The target is a PA14 domain-containing protein from Clostridium.

Target sequence: MHRSINNVKNENIGYSEEAITNTTNNIQQDFKINIHNGKGFYETGTNNSFWSSLIITAKIFQPQNGVWDIVIRDKSKRNLVVYENHNVVHDKEISFKYKTGLKVNLIIEATWTQTKDTTLCGEISINY

Starting nanobody, numbered sequentially along the chain: QVQLQESGGGLVQAGGSLRLSCAASGNISSFAAAGWYRQAPGKEREFVAGITALGGTNYADSVKGRFTISRDNAKNTVYLQMNSLKPEDTAVYYCAVGRWYARWKAEDFDYWGQGTQVTVSS

The predicted pose of the binder on its target:
């Protein structure tokens, strides 16, 4: 069973729904992030019992218009940016590899070219 | 919380070079973006160059090929190397950093320096 850390309460609040399925070395979750004034974030993470790399993939389903800037930070390393992609559109899969320790706590920040409110919906998959 | 201090400005002849530095009192590796803006007398502030946390760069068309932005996270410093300077580059140059990536819009930067004067003479 995977473990998900989500939903920091503030004006740019996001949360994740429970994973649809889990398999060996794969955790998949749907997410919804409340976007306020074109910005939002959520936290996620996992306990990793080995000093190994994670492959993290994600895809946005809604909204279908506009372009997203995605910045991912490692909260345990003083919010160090570990991934950025400034051309994310709906249905475009993003992927990156990140070497972790025993526990990882990530902040996923999203900025939309439409500087207004919406709900950002998508999926995230953590492979290890 | 974060304070930015520009240095390296001054008077230089056309065709010359200057290197601007922006020293931060906080850890700049935690910001999504850092940039340089400039404002000439009687003109609106305009974007010059920007650099993202992982090293992506963007330049105003008027400075492409002549200016280079860089950062040194160990020194908490952002640099602007300005080569082949022209009189129209004369302006006050401002350093800025932001927590959120903001497609180089000034209103999305959280912290600004006080500026350093660059004057390019004929």
């Amino acid at each position: 069973m995977h473990r998900s850390i989500n939903n920091v309460k503030n004006e740019n609040i996001g949360y994740s729904e429970e994973a649809i399925t889990n398999t060996t070395n794969n955790i998949q979750q749907d997410f919804k992030i409340n976007i306020h004034n074109g910005k939002g974030f959520y936290e996620t993470g996992t306990n990793n019992s080995f000093w190994s790399s994670l492959i993290i993939t994600a895809k946005i389903f809604q909204p279908q218009n506009g372009v997203w800037d995605i910045v991912i930070r490692d909260k345990s390393k003083r919010n160090l940016v570990v991934y950025e992609n400034h051309n994310v559109v709906h249905d475009k899969e993003i992927s990156f590899k990140y070497k972790t320790g025993l526990k990882v706590n990530l902040i996923i920040e999203a900025t939309w070219t439409q500087t207004k409110d919406t709900t950002l919906c998508g999926e995230i998959s953590i492979n290890y | 919380q974060v304070q930015l201090q520009e240095s390296g400005g001054g008077l230089v002849q056309a065709g010359g070079s200057l290197r601007l530095s922006c020293a931060a009192s906080g850890n700049i590796s935690s910001f999504a973006a850092a940039g340089w803006y400039r404002q000439a007398p009687g003109k609106e502030r305009e974007f010059v160059a920007g650099i993202t946390a992982l090293g992506g760069t963007n330049y105003a068309d008027s400075v492409k090929g002549r200016f280079t932005i860089s950062r040194d996270n160990a020194k908490n410093t952002v640099y602007l190397q300005m080569n082949s300077l022209k009189p129209e580059d004369t302006a006050v140059y401002y350093c800025a950093v932001g927590r959120w990536y903001a497609r180089w819009k000034a209103e999305d930067f959280d912290y600004w320096g006080q500026g350093t004067q660059v004057t390019v003479s004929s």

All structures and binding effects here are predictions drawn from computer-modelled interfaces, and none is measured.

Would Thr52Leu + Trp100His + Arg103Asn be a step backward for this binder? Yes, predicted binding worsens sharply. In the starting design, our first baseline, Thr52 hydrogen-bonds to target Glu84, and Trp100 rests against target Lys39, Gly40 and Glu109. Arg103 forms a salt bridge with target Asp69, bonds to the target's His86 backbone and leans on its Thr113. The variant has no reliable pose, perhaps because it sheds a hydroxyl, a broad ring and a positive charge together.

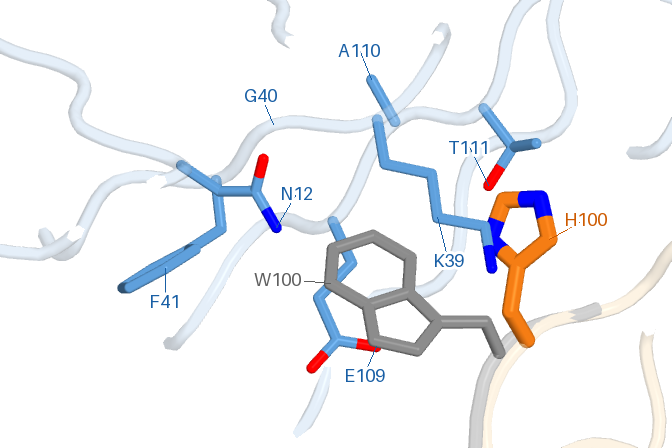
Trp100His near target Lys39, Gly40 and Glu109, overlaid on the baseline pose, with the old side chain gray, the new one orange and target residues blue. Dashes in these pictures mark polar contacts in a single prediction; a bond that most other predictions lack is treated as absent in the text.

If we make Ser30Arg + Tyr101Trp + Arg103Lys, do we lose affinity? Yes, predicted affinity falls steeply. The baseline's Ser30 makes a backbone hydrogen bond to target Arg73, and its Tyr101 lies against target Asp69 and His86. The variant cannot be placed with confidence. Its Arg30 may repel target Arg73, its Trp101 may be too bulky, or its Lys103 may miss arginine's hydrogen bonds despite keeping the charge.

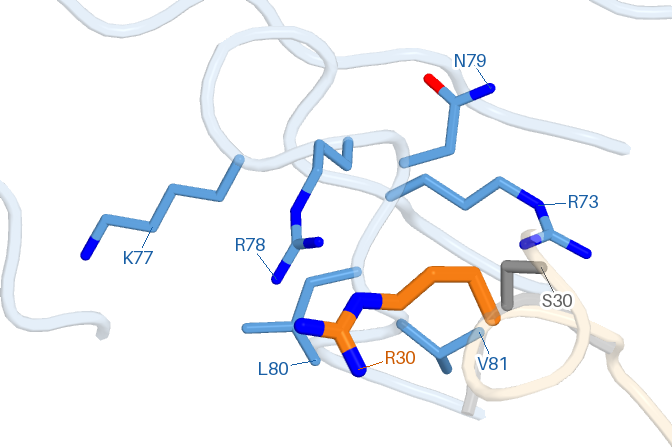
Ser30Arg near target Arg73, Lys77 and Arg78.

Does Thr52Ser + Arg99Tyr + Phe109Tyr make this a weaker binder? No, it is predicted to be stronger, and it becomes the baseline. Ser52 keeps the hydrogen bond to target Glu84. Arg99 offered only a backbone bond to target Arg73. Tyr99 retains that, packs against target Ser4, Arg73 and Glu109, and adds hydrogen bonds to the latter two. Binder Arg103 also settles against target Asp69, while binder position 109 makes no lasting contact with either ring. Trading a positive charge for an aromatic ring beside a target arginine plausibly helps, though no swap is tested alone.

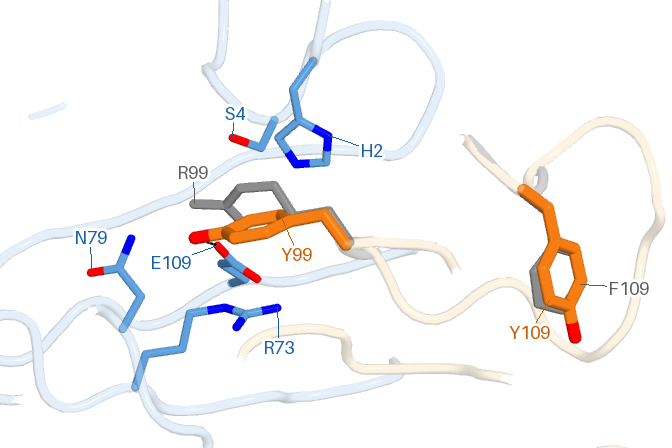
Arg99Tyr and Phe109Tyr, with target Ser4, Arg73 and Glu109.

Does Tyr101Thr + Asp110Thr strengthen the binder's hold on the target? No, modelled binding gets much weaker, and no dependable pose emerges. Binder Asp110 has no steady contact to lose, whereas Tyr101 covers target Asp69 and His86. Threonine may be too short to replace that ring, although an indirect effect from position 110 remains possible.

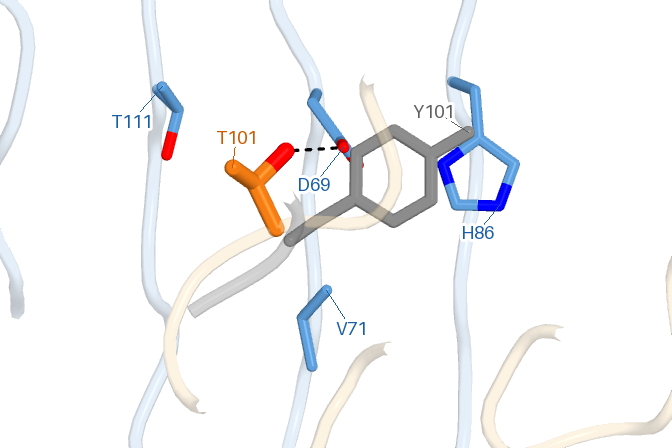
Tyr101Thr near target Asp69, Val71 and His86.

What is the verdict on Ala34Met + Ala102Asn: tighter, looser or the same? Tighter, by prediction, and both swaps join the baseline. Neither binder position touches the target consistently before or after, so contacts do not explain the gain. An effect on the shape of the binder's loops is one guess.

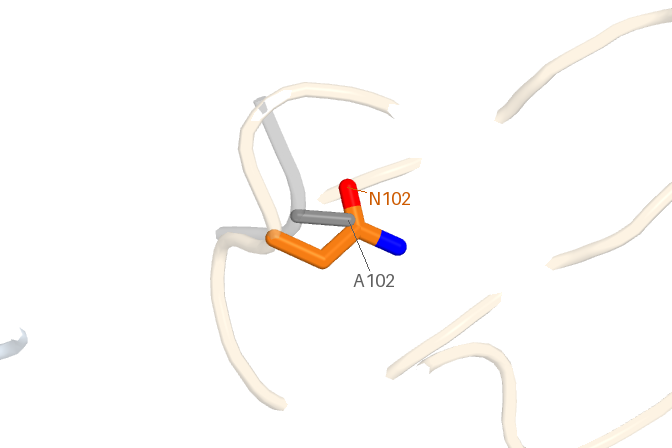
Ala102Asn, with no target residue near enough to draw.

Does Ala32Gly + Glu107Gly affect how the binder binds? It doesn't appear to: the prediction hardly moves, and the baseline stays. Binder Ala32 only grazes target Val71 and Arg73, and Gly32 still brushes the arginine. Binder position 107 has no stable contact either way, so both side chains seem dispensable.

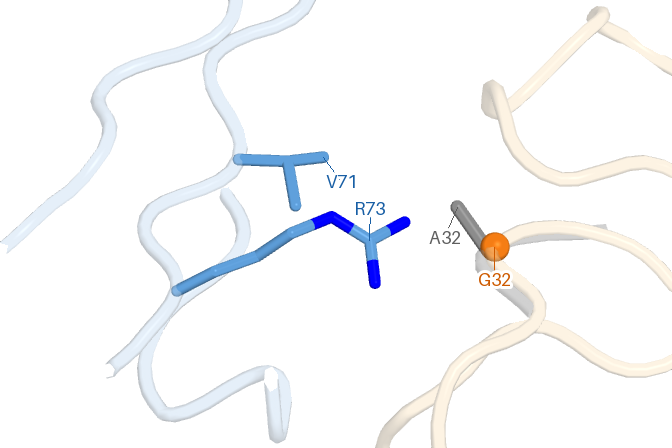
Ala32Gly beside target Val71 and Arg73.

Would Tyr101Gln + Arg103Tyr be a step backward? Yes, a long one in the model, which finds no convincing pose. Binder Tyr101 and Arg103 both engage target Asp69 and His86. Glutamine lacks the flat ring, and tyrosine cannot form the salt bridge, so this patch probably loses packing and charge pairing together.

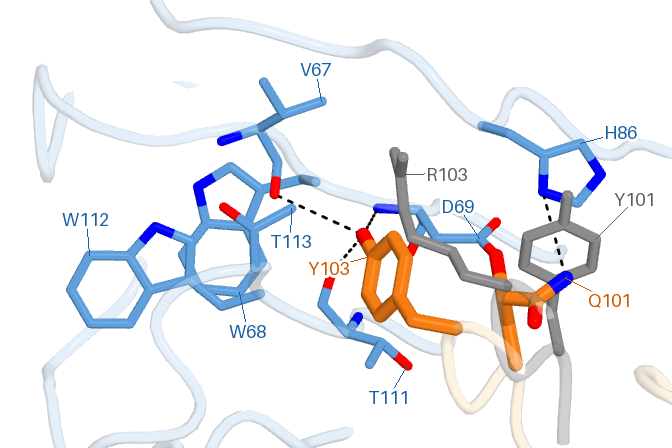
Tyr101Gln and Arg103Tyr, with target Asp69, His86 and Thr113.

If we make Tyr101Ile + Tyr111Lys, do we lose affinity? Yes, computed affinity drops a long way. Ile101 still meets target Asp69 and His86, and even adds Val71. However, binder Arg103 stops packing against target Asp69 and Thr113, and Lys111 loses its predecessor's faint touch on target Arg3. A branched side chain at 101 may unsettle the nearby binder arginine, so a new contact need not mean a better interface.

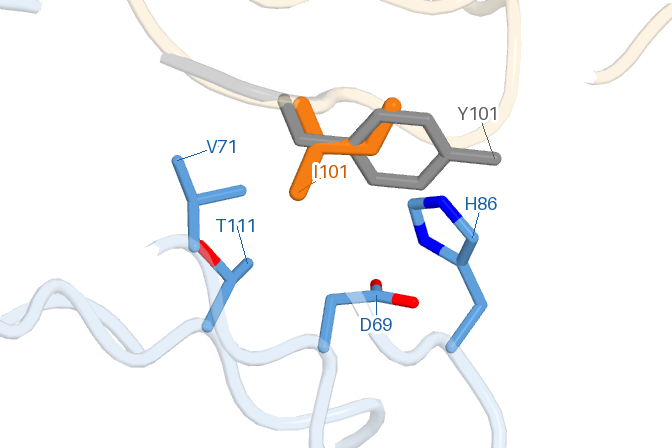
Tyr101Ile with target Asp69, Val71 and His86.

Might Ala53Asn + Trp100Asn + Tyr101Phe make this a weaker binder? Yes, far weaker as predicted, with its placement left uncertain. In the baseline, Ala53 sits on target Val81 and Trp100 spans target Val8, Lys39, Gly40 and Glu109. Small, polar asparagine seems a poor match for either job. Phe101 keeps the binder's ring without the hydroxyl, but its effect cannot be separated from the others.

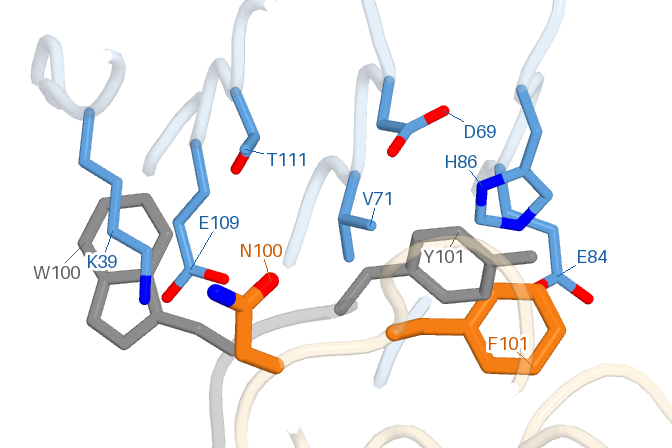
Trp100Asn and Tyr101Phe, with target Lys39, Asp69, His86 and Glu109.

Does Ala53Val + Tyr101Arg strengthen the hold? No, binding is expected to weaken greatly, and the model cannot settle on a pose. Valine may crowd the spot where binder Ala53 meets target Val81. Arginine at 101 could in principle pair with target Asp69, but binder Arg103 already does so, and the tyrosine's packing is given up.

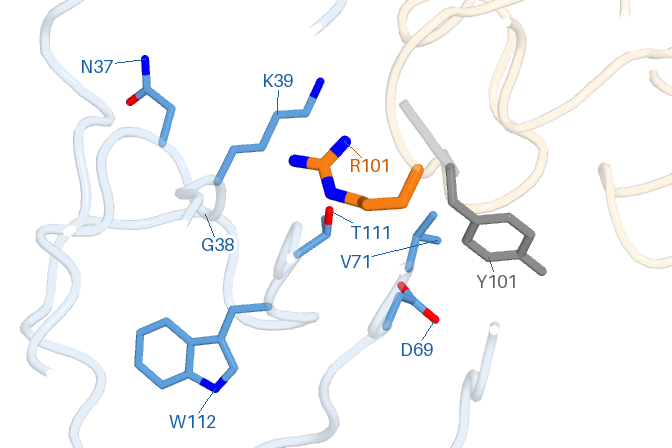
Tyr101Arg overlaid on the baseline pose, near target Lys39, Asp69 and Val71.

Is binding with Tyr101Ser + Asp108Gln tighter, looser or the same? Looser, according to the prediction. Ser101 hydrogen-bonds to target Asp69 and His86 and still packs against the aspartate, but no longer against the histidine. Binder Gln108 skims target Lys39, where Asp108 had no regular contact, and binder Arg103 gains packing on target Val67. The new hydrogen bonds apparently fail to make up for the missing ring, the lost negative charge or both.

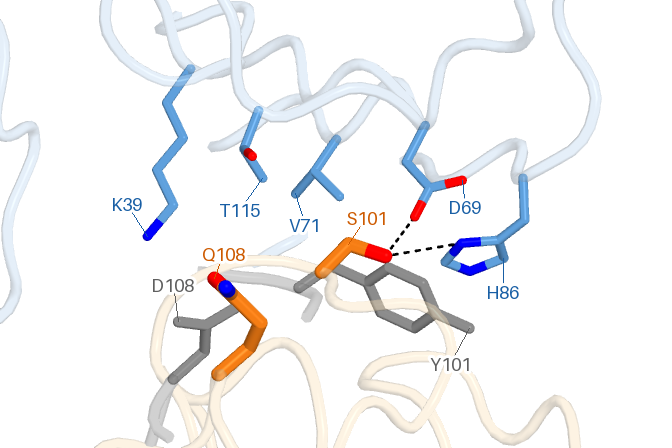
Tyr101Ser and Asp108Gln, with target Lys39, Asp69 and His86.

Does Tyr101Lys + Asp110Ile affect binding? It seems to: predicted binding weakens severely, leaving no trustworthy pose. Flexible lysine is probably a poor substitute for the ring lying on target Asp69 and His86. Isoleucine also removes a negative charge from binder position 110, which lightly touches target Arg3 in this baseline.

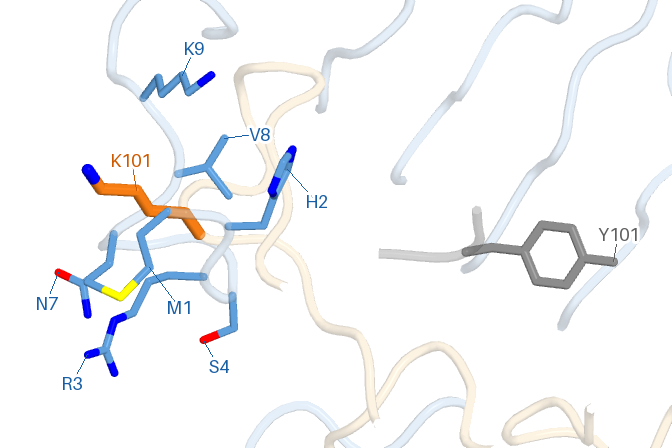
Tyr101Lys overlaid on the baseline pose, with target Arg3, Ser4 and Val8.

Would Gly55Ile + Tyr101Asp be a step backward? Yes, computed binding is much worse, and the pose is unresolved. Binder Gly55 just reaches target Glu84, and there may be little room for isoleucine. Binder Asp101 would bring a negative charge up to target Asp69, inviting repulsion where tyrosine packs.

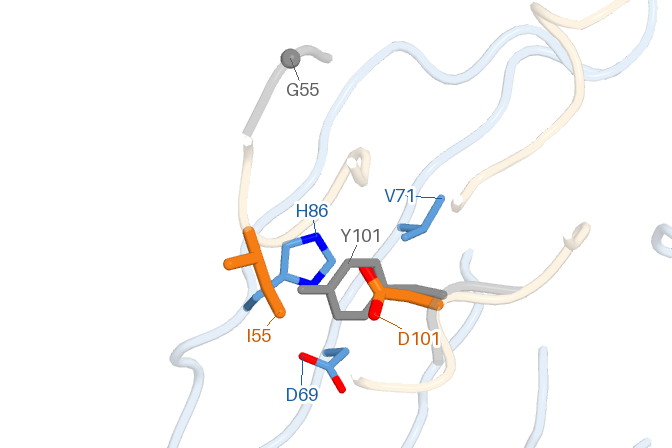
Tyr101Asp and Gly55Ile overlaid on the baseline pose, with target Asp69, Val71 and His86.

If we make Ala32Gly + Ser52Ile, do we lose affinity? Yes, the predicted loss is large, with no credible pose. Ala32Gly trims only a glancing contact and was tolerated earlier alongside Glu107Gly, so suspicion falls on Ser52Ile. Like the leucine tried there, isoleucine adds bulk and has no hydroxyl to offer target Glu84, whereas threonine and serine both make that bond.

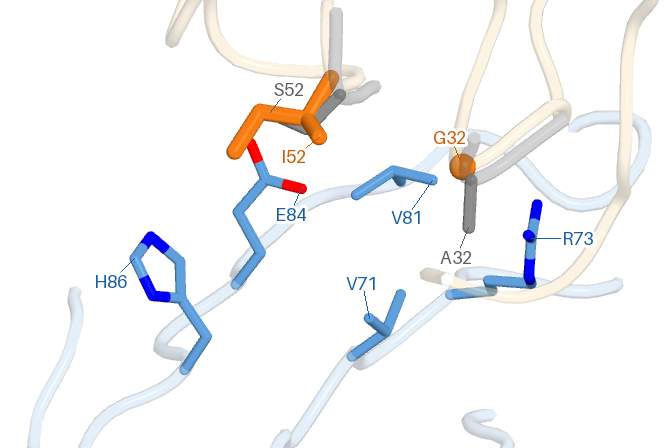
Ser52Ile and Ala32Gly, with target Val71, Arg73 and Glu84.

Could Ala53Gly + Tyr101Asp + Tyr111His make this a weaker binder? Yes, the model rates it far weaker and cannot place it reliably. Glycine removes the methyl group that meets target Val81, and binder Asp101 again risks repelling target Asp69. His111 alters a binder position that only skims target Arg3. Their separate shares are unknown.

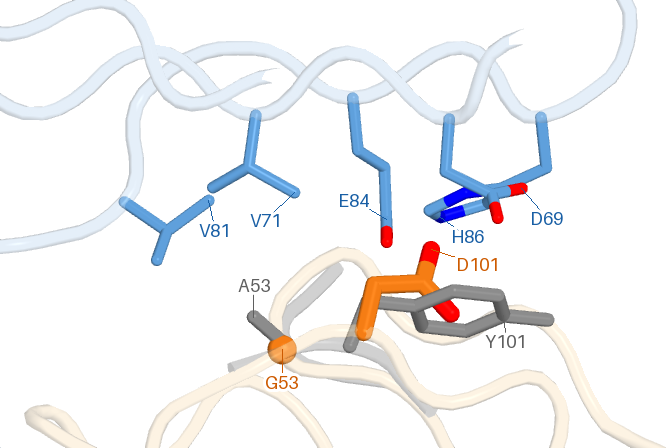
Tyr101Asp and Ala53Gly overlaid on the baseline pose, with target Asp69, Val81 and His86.

Does Asn27Ser + Tyr101Phe + Tyr111Leu strengthen the hold? No, predicted binding is much weaker, without a well-defined pose. Binder Asn27 and Tyr111 make only marginal contact, with target Arg78 and Arg3 respectively. Both variants carrying Phe101 fare badly, which suggests that the tyrosine's hydroxyl matters, though the baseline's contacts at Asp69 and His86 show only packing from this residue and other swaps are always present.

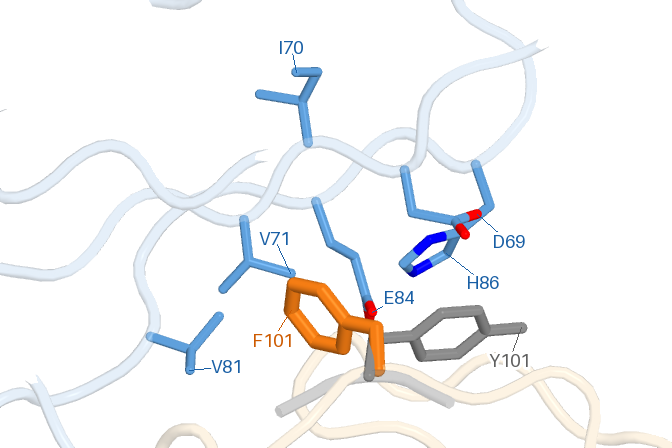
Tyr101Phe near target Asp69, Val71 and His86.

The best design overall carries Ala34Met + Thr52Ser + Arg99Tyr + Ala102Asn + Phe109Tyr. It is predicted to bind far better than the start, with moderate confidence in its modelled interface.

Final sequence: QVQLQESGGGLVQAGGSLRLSCAASGNISSFAAMGWYRQAPGKEREFVAGISALGGTNYADSVKGRFTISRDNAKNTVYLQMNSLKPEDTAVYYCAVGYWYNRWKAEDYDYWGQGTQVTVSS

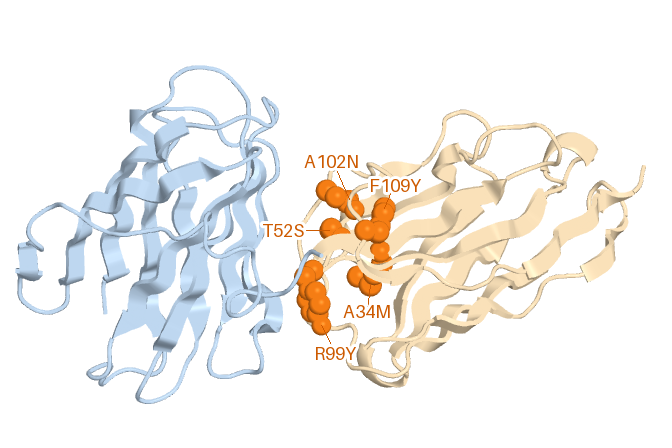
The whole final complex, with the target pale blue, the binder pale orange and side chains that differ from the start as orange spheres.

Against this target, the predictions favor tyrosine at binder position 101 and arginine at 103, working together on target Asp69 and His86 through ring packing, a salt bridge and a backbone hydrogen bond. They favor tryptophan at binder position 100 to cover target Val8, Lys39, Gly40 and Glu109. Binder Ser30 and Tyr99 hold target Arg73 through backbone bonds, and in the final model Tyr99 packs against target Arg3 rather than its earlier partners.

In CDR2, the favored pattern is a small hydroxyl side chain at 52 for target Glu84, alanine at 53 for target Val81, and leucine at 54, which lies across target Val81, Tyr83 and Glu84 and bonds to that glutamate through its backbone. Binder Met34, Asn102 and Tyr109 come with predicted gains that their contacts do not explain.

The predictions argue against bulky hydrophobic side chains at binder position 52 and against replacing Ala53, Trp100, Arg103 or Tyr101. Every variant that changes Tyr101 fares worse, even with another aromatic ring, though each carries other swaps that may share the cost.